# A helical minibinder against an Activator of Hsp90 ATPase 1 family protein

The site on this Gemmatimonadota protein, a member of the Activator of Hsp90 ATPase 1 family, posed a mixed chemical problem. Its strands and loops displayed small nonpolar side chains and a phenylalanine among charged residues and exposed backbone. A binder had to cover the former while accommodating polar groups that would otherwise face water.

Target sequence: MAKTTAAVPALEVRRIIRAPRQRVFDAWTQPAQLKAWHAPGPLTVSLAEIDLRPGGAYRIHMRAPDGTEHRVTGVYREVDPPSRVVYTWGWEGDHVVKDSVVTVEFHDRGDTTGDATEVVLTHAGIFDDTERANHAKGWTAILDKFEALYPGGAA

Starting binder: SSIEELLEEILEEAKESGDPRDVIEALFEMEEIYEEVLESGEYDPKEAKKIVKKYWNMLIDLMDKLR

Backbone model:
């Protein structure tokens, strides 16, 4: 029996953004810019704070229309501007996702027609099946908002 | 078990390295193993989750100590 069955896909989201890599990196790492996009669907960012360095902490609060607030915190483990960040991701309170790891890579995809950046986000260490599915949906929705900030960035 | 042996080897290599970049790579290797174990159907998903999460947490602790 062949053992080449495809691995269960990692939680991974990819987007092509029509902007230079530094601009996309800044949008991902500056708190004022995160407030425009870093919450899924009808949720909004009510607080974003970043100490952008290895060992630096960050906090992002996402508020639902009913006022419920979802608070994520973590620590940057790798900061390689403008190419890559790696940080931990844990929800405050009584939540099963506490010590997961997000990696965001920014690949230069520019050509003669203009600047382009491929954003590749992976999220590892989510071992609860429901939360793995929830985070996949959440990241897709967040990155849809992000992509919409850059007209003409569609595949 | 062979899965525990693989995870133990990954953990020990990360400990011996002492480099935060190698610990990050070890976390990615553990995620890949977890995904393949779930796809294979050879393990009870609850037991596989417990085993991988145990070693994952040991790597997270190691990463915290290196910083």

All structures and changes in binding described here were predicted, not measured.

Binder helices 2 and 3 formed the starting interface. Their Y34, K49, V52, K53 and W56 surrounded target F127, E31 and E35 paired with target R132, and I24, M63 and D64 met target R77. Each mutant was compared with the parent sequence, meaning the best design up to that point, and only a higher-ranking mutant replaced it.

## M63->R

The mutant M63->R ranked far lower. Binder M63 had rested against target R77, and with arginine there the complex could not be modelled reliably. Repulsion between two positive side chains was a likely cause.

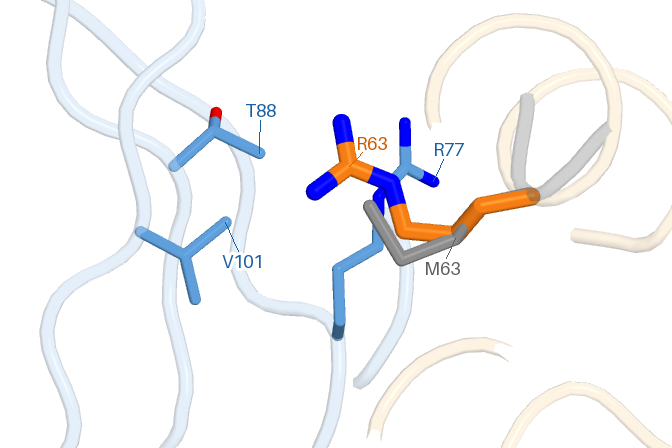
M63->R laid onto the parent pose, with the old side chain gray, the new one orange, and target R77, T88 and V101 blue. Only one of the repeated predictions is pictured each time, with dashes for its possible hydrogen bonds; the text counts only contacts that most of the models share.

## E25->R, E31->A and E35->Y

Together, E25->R, E31->A and E35->Y were predicted to be strongly deleterious. Binder E25 had no stable partner, but E31 and E35 had formed salt bridges with target R132, and E31 a hydrogen bond to the backbone of target G125. No dependable binding mode emerged, and no single mutation could be blamed.

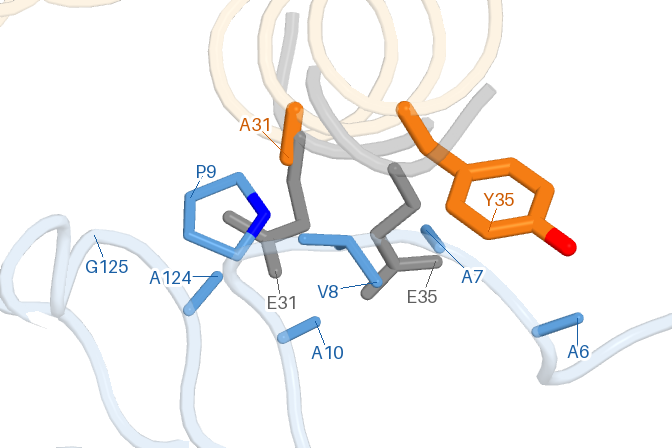
E35->Y and E31->A near target P9, A10, A124 and G125.

## E36->D, E42->D and I60->K

Combining E36->D, E42->D and I60->K was expected to hurt greatly. Neither aspartate engaged the target. Binder K60 added a salt bridge to target D99, which I60 had already touched, and reached target T88, while binder F28 met target A124. These gains did not explain the result.

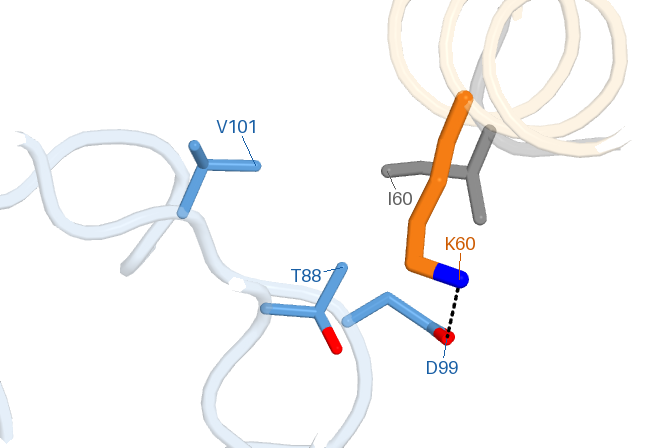
I60->K beside target T88, D99 and V101.

## I24->T

The predicted effect of I24->T was positive, and the mutation entered the parent sequence. Isoleucine had lain against target R77, whereas threonine hydrogen-bonded to target E78. The binder shifted, bringing its L27 onto target V101 and its F28 onto target P9 and A124, while its E31 lost the salt bridge to target R132. A small polar side chain apparently suited this charged patch and allowed closer packing elsewhere.

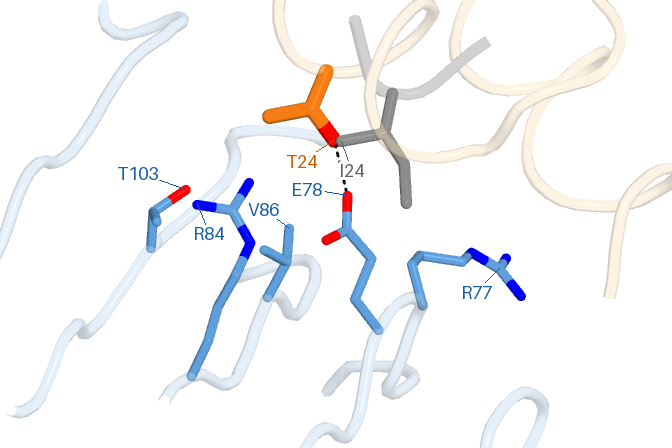
I24->T among target R77, E78, R84 and V86.

## M58->K

M58->K ranked lower than the new parent sequence. Neither side chain made lasting contact with the target, so the interface offered no explanation.

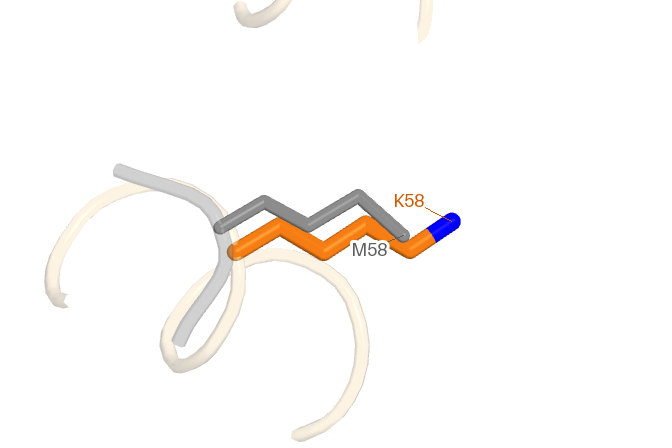
M58->K, with no target residue near enough to draw.

## M63->R with T24 in place

On this background, M63->R was predicted to be strongly deleterious. Methionine's contact with target R77 again gave way to an uncertain placement, suggesting that the shift had not relieved the charge conflict.

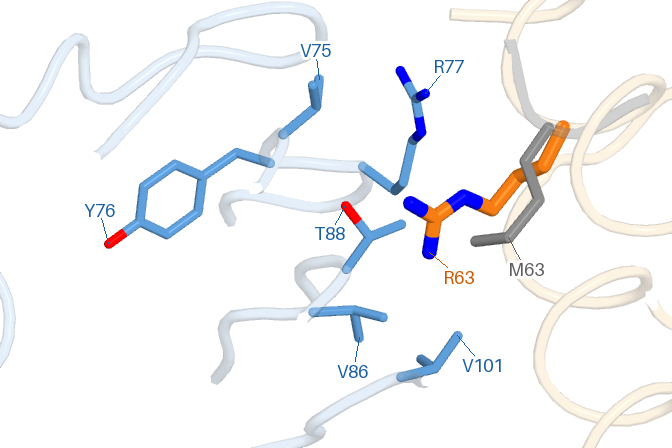
M63->R overlaid on the parent pose near target V75, R77 and V86.

## E25->W, E31->S and I60->R

The mutant carrying E25->W, E31->S and I60->R ranked far lower. Binder E25 and I60 had only grazed the target, but E31 had hydrogen-bonded to the backbone of target A10 and G125. Serine was perhaps too short to do so, although any of the mutations could explain why no reliable complex emerged.

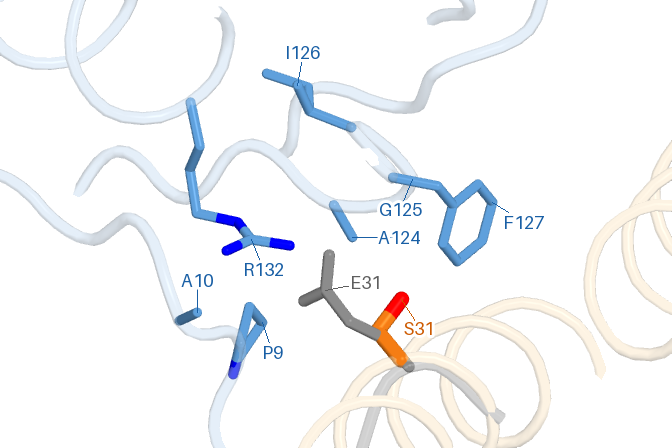
E31->S overlaid on the parent pose near target A10, G125 and R132.

## E31->Q and D64->E

E31->Q with D64->E had a large negative predicted effect. Binder Q31 kept the backbone bond to target G125 but not to A10. Binder E64 merely brushed target R77, where D64 had formed a salt bridge. Both mutations looked conservative, yet each removed a polar interaction.

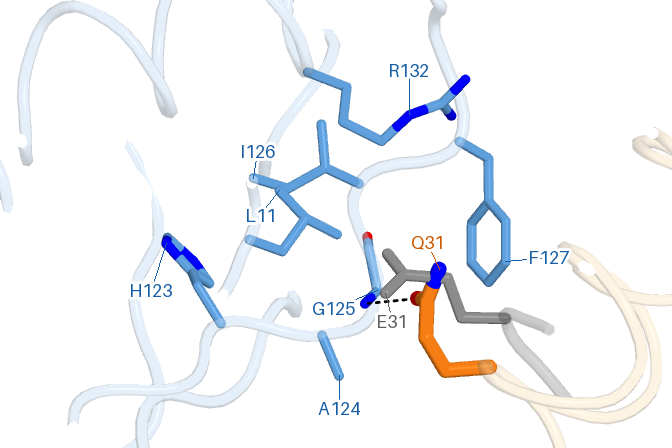
E31->Q beside target A124, G125 and R132.

## W56->Y

W56->Y was expected to hurt substantially. Tyrosine retained the backbone hydrogen bond to target D99 and added one to target A124, but lost contact with target V101, and the binder shifted. The larger indole probably filled this surface in a way that an extra hydrogen bond could not replace.

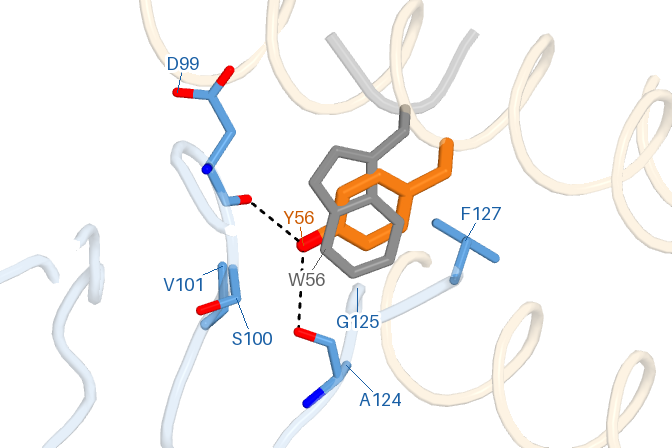
W56->Y against target D99, V101, A124 and F127.

## E13->G, K49->R and I60->V

With E13->G, K49->R and I60->V, the design ranked far lower. Binder R49 preserved lysine's contacts with target F127 and added a salt bridge to target D128, while V60, like I60, only skimmed the surface. Glycine might have destabilized helix 1 away from the interface, but the contacts showed no clear cause.

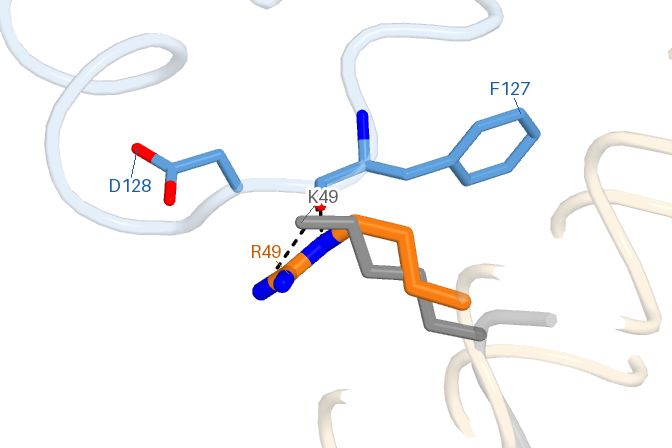
K49->R beside target F127 and D128.

## P20->Y and M63->F

The pair P20->Y and M63->F was predicted to be highly deleterious. Binder Y20 lay against target E78, which proline had scarcely reached, and binder F63 stayed on target R77. Either ring might have fitted poorly, though the contacts did not show it.

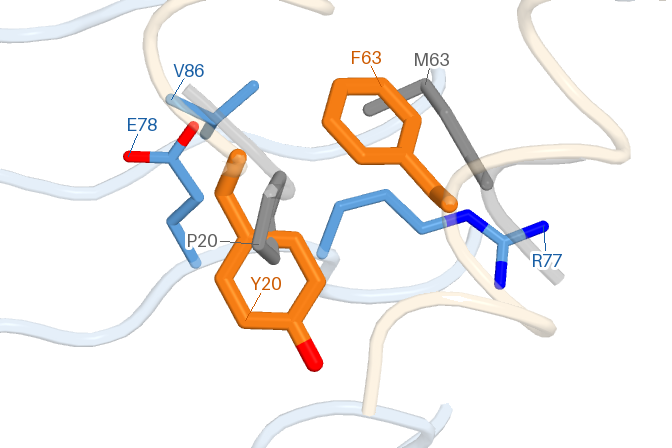
P20->Y and M63->F near target R77, E78 and V86.

## L27->Y and E35->P

For L27->Y with E35->P, the predicted effect was strongly negative. Binder L27 had touched target V101, and binder E35 had paired with target R132; the mutant had no convincing placement. Crowding by tyrosine and distortion of helix 2 by proline were both plausible.

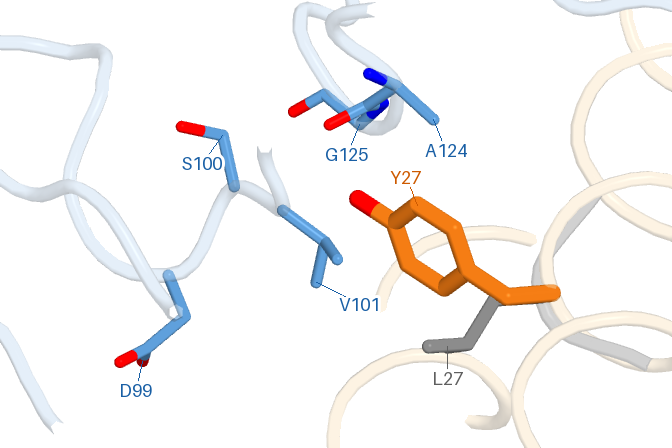
L27->Y overlaid on the parent pose near target V101 and A124.

## P20->I and E35->F

P20->I with E35->F was predicted to be beneficial, and both were carried forward. Binder I20 made fuller contact with target E78 than proline had. Binder F35 gave up the salt bridge to lie against target A10 and R132, also removing a negative charge near target D129. Better packing or reduced repulsion may have contributed, but neither mutation was tested alone.

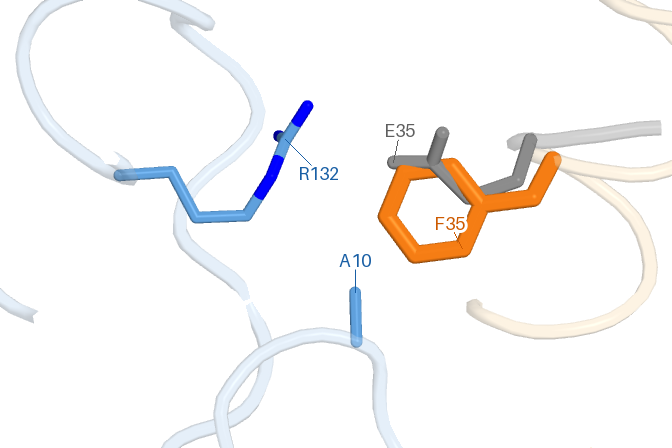
E35->F against target A10 and R132.

## F35->N, K49->N and D64->Q

The mutant with F35->N, K49->N and D64->Q ranked far lower. The asparagines traded packing for hydrogen bonds to the backbone of target V8 and F127, respectively. Binder Q64 still touched target R77 but could not form the salt bridge. The new bonds seemingly did not repay these combined losses.

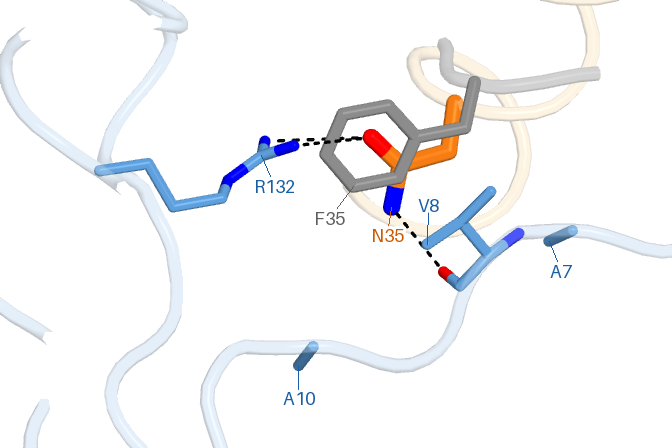
F35->N near target V8, A10 and R132.

## E31->L

On its own, E31->L was expected to hurt greatly. Leucine contacted target P9, A124 and F127 but could not hydrogen-bond to the backbone of target G125. The binder moved, separating its Y34 from target F127 and its F35 from target R132. Glutamate therefore appeared to hold helix 2 in register.

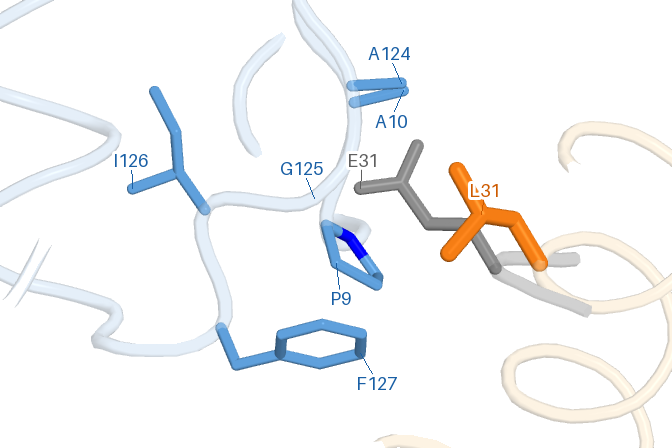
E31->L among target P9, A124, G125 and F127.

## M63->K

M63->K had a strongly negative predicted effect. Like arginine, lysine put a positive charge where methionine had met target R77 and left the binding mode unresolved, again suggesting repulsion.

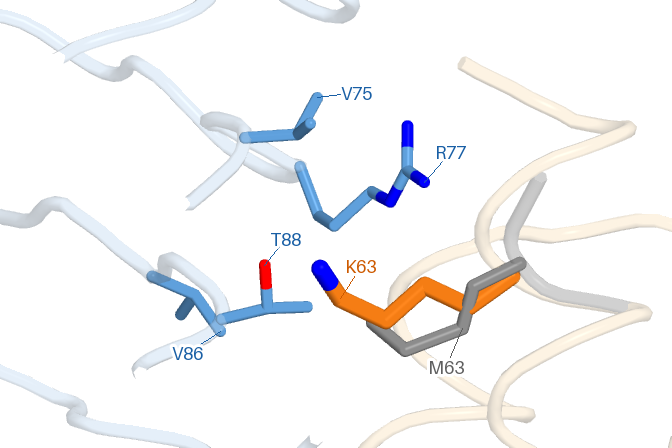
M63->K overlaid on the parent pose near target R77, V86 and T88.

## E13->R, R21->H and L27->I

Introducing E13->R, R21->H and L27->I gave a mutant that ranked far lower. Binder position 13 stayed off the interface, H21 kept arginine's contact with target E78 and added a hydrogen bond, and I27 still met target V101. Nothing in these contacts accounted for the drop.

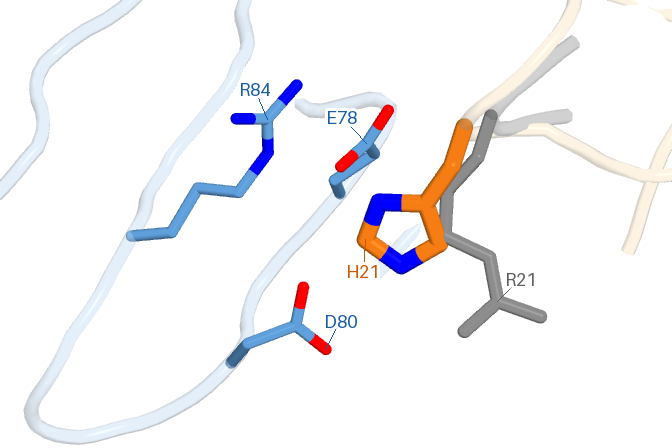
R21->H beside target E78, D80 and R84.

## I20->N, E25->M and Y34->N

I20->N, E25->M and Y34->N were jointly predicted to be severely deleterious. Binder E25 had been marginal, but I20 had covered target E78, and binder Y34 had both packed against target F127 and bonded to its backbone. The mutant could not be placed reliably, possibly because it had lost nonpolar surface.

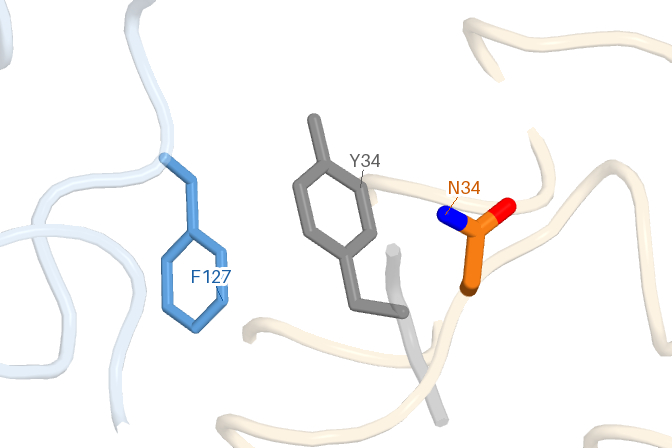
Y34->N overlaid on the parent pose beside target F127.

## L6->E, D19->N and K49->L

The combination of L6->E, D19->N and K49->L was expected to help and was retained. Binder E6 and N19 had no persistent target partners, and L49 replaced lysine against target F127. Binder Y34 lost its backbone hydrogen bond, and binder W56 its contact with target V101. Leucine plausibly suited the aromatic ring better, although its contribution was not isolated.

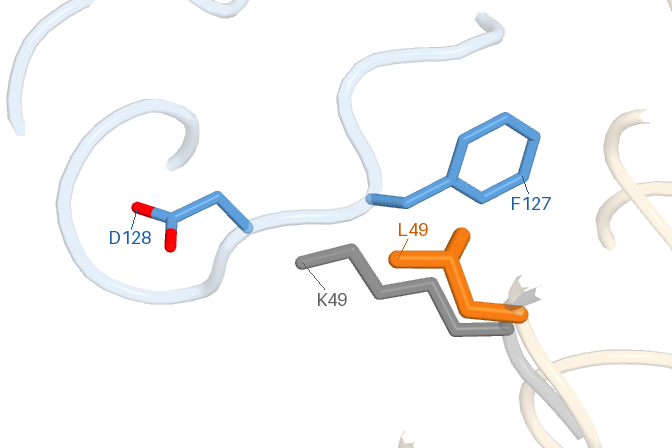
K49->L beside target F127 and D128.

## What the target favored

This last mutant was the best overall and ranked far higher than the start. It carried L6->E, D19->N, P20->I, I24->T, E35->F and K49->L, and its interface was predicted with confidence.

Final binder: SSIEEELEEILEEAKESGNIRDVTEALFEMEEIYFEVLESGEYDPKEALKIVKKYWNMLIDLMDKLR

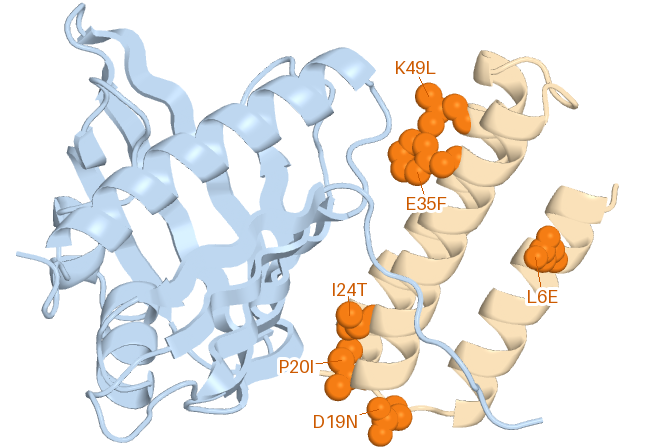
The final complex, with the target pale blue, the binder pale orange and side chains changed from the start as orange spheres.

The predictions favored an enclosure of target F127 by binder Y34, L49, V52, K53 and W56, with tryptophan preferred over tyrosine at 56. Binder L27, F28 and F35 extended this largely nonpolar cover over target V101, P9, A124 and A10. Within it, binder position 31 favored glutamate, which bonded to the backbone of target A10 and G125.

At the charged patch, the preferred design set a small hydroxyl-bearing T24, together with I20 and R21, against target E78. It met target R77 with a neutral, flexible M63 and an acidic D64.

The predictions argued against a positive charge at binder position 63, a nonpolar replacement for E31 and lysine at 58. Nor did they reward added salt bridges or hydrogen bonds as such, since several mutants gained them and still ranked far lower.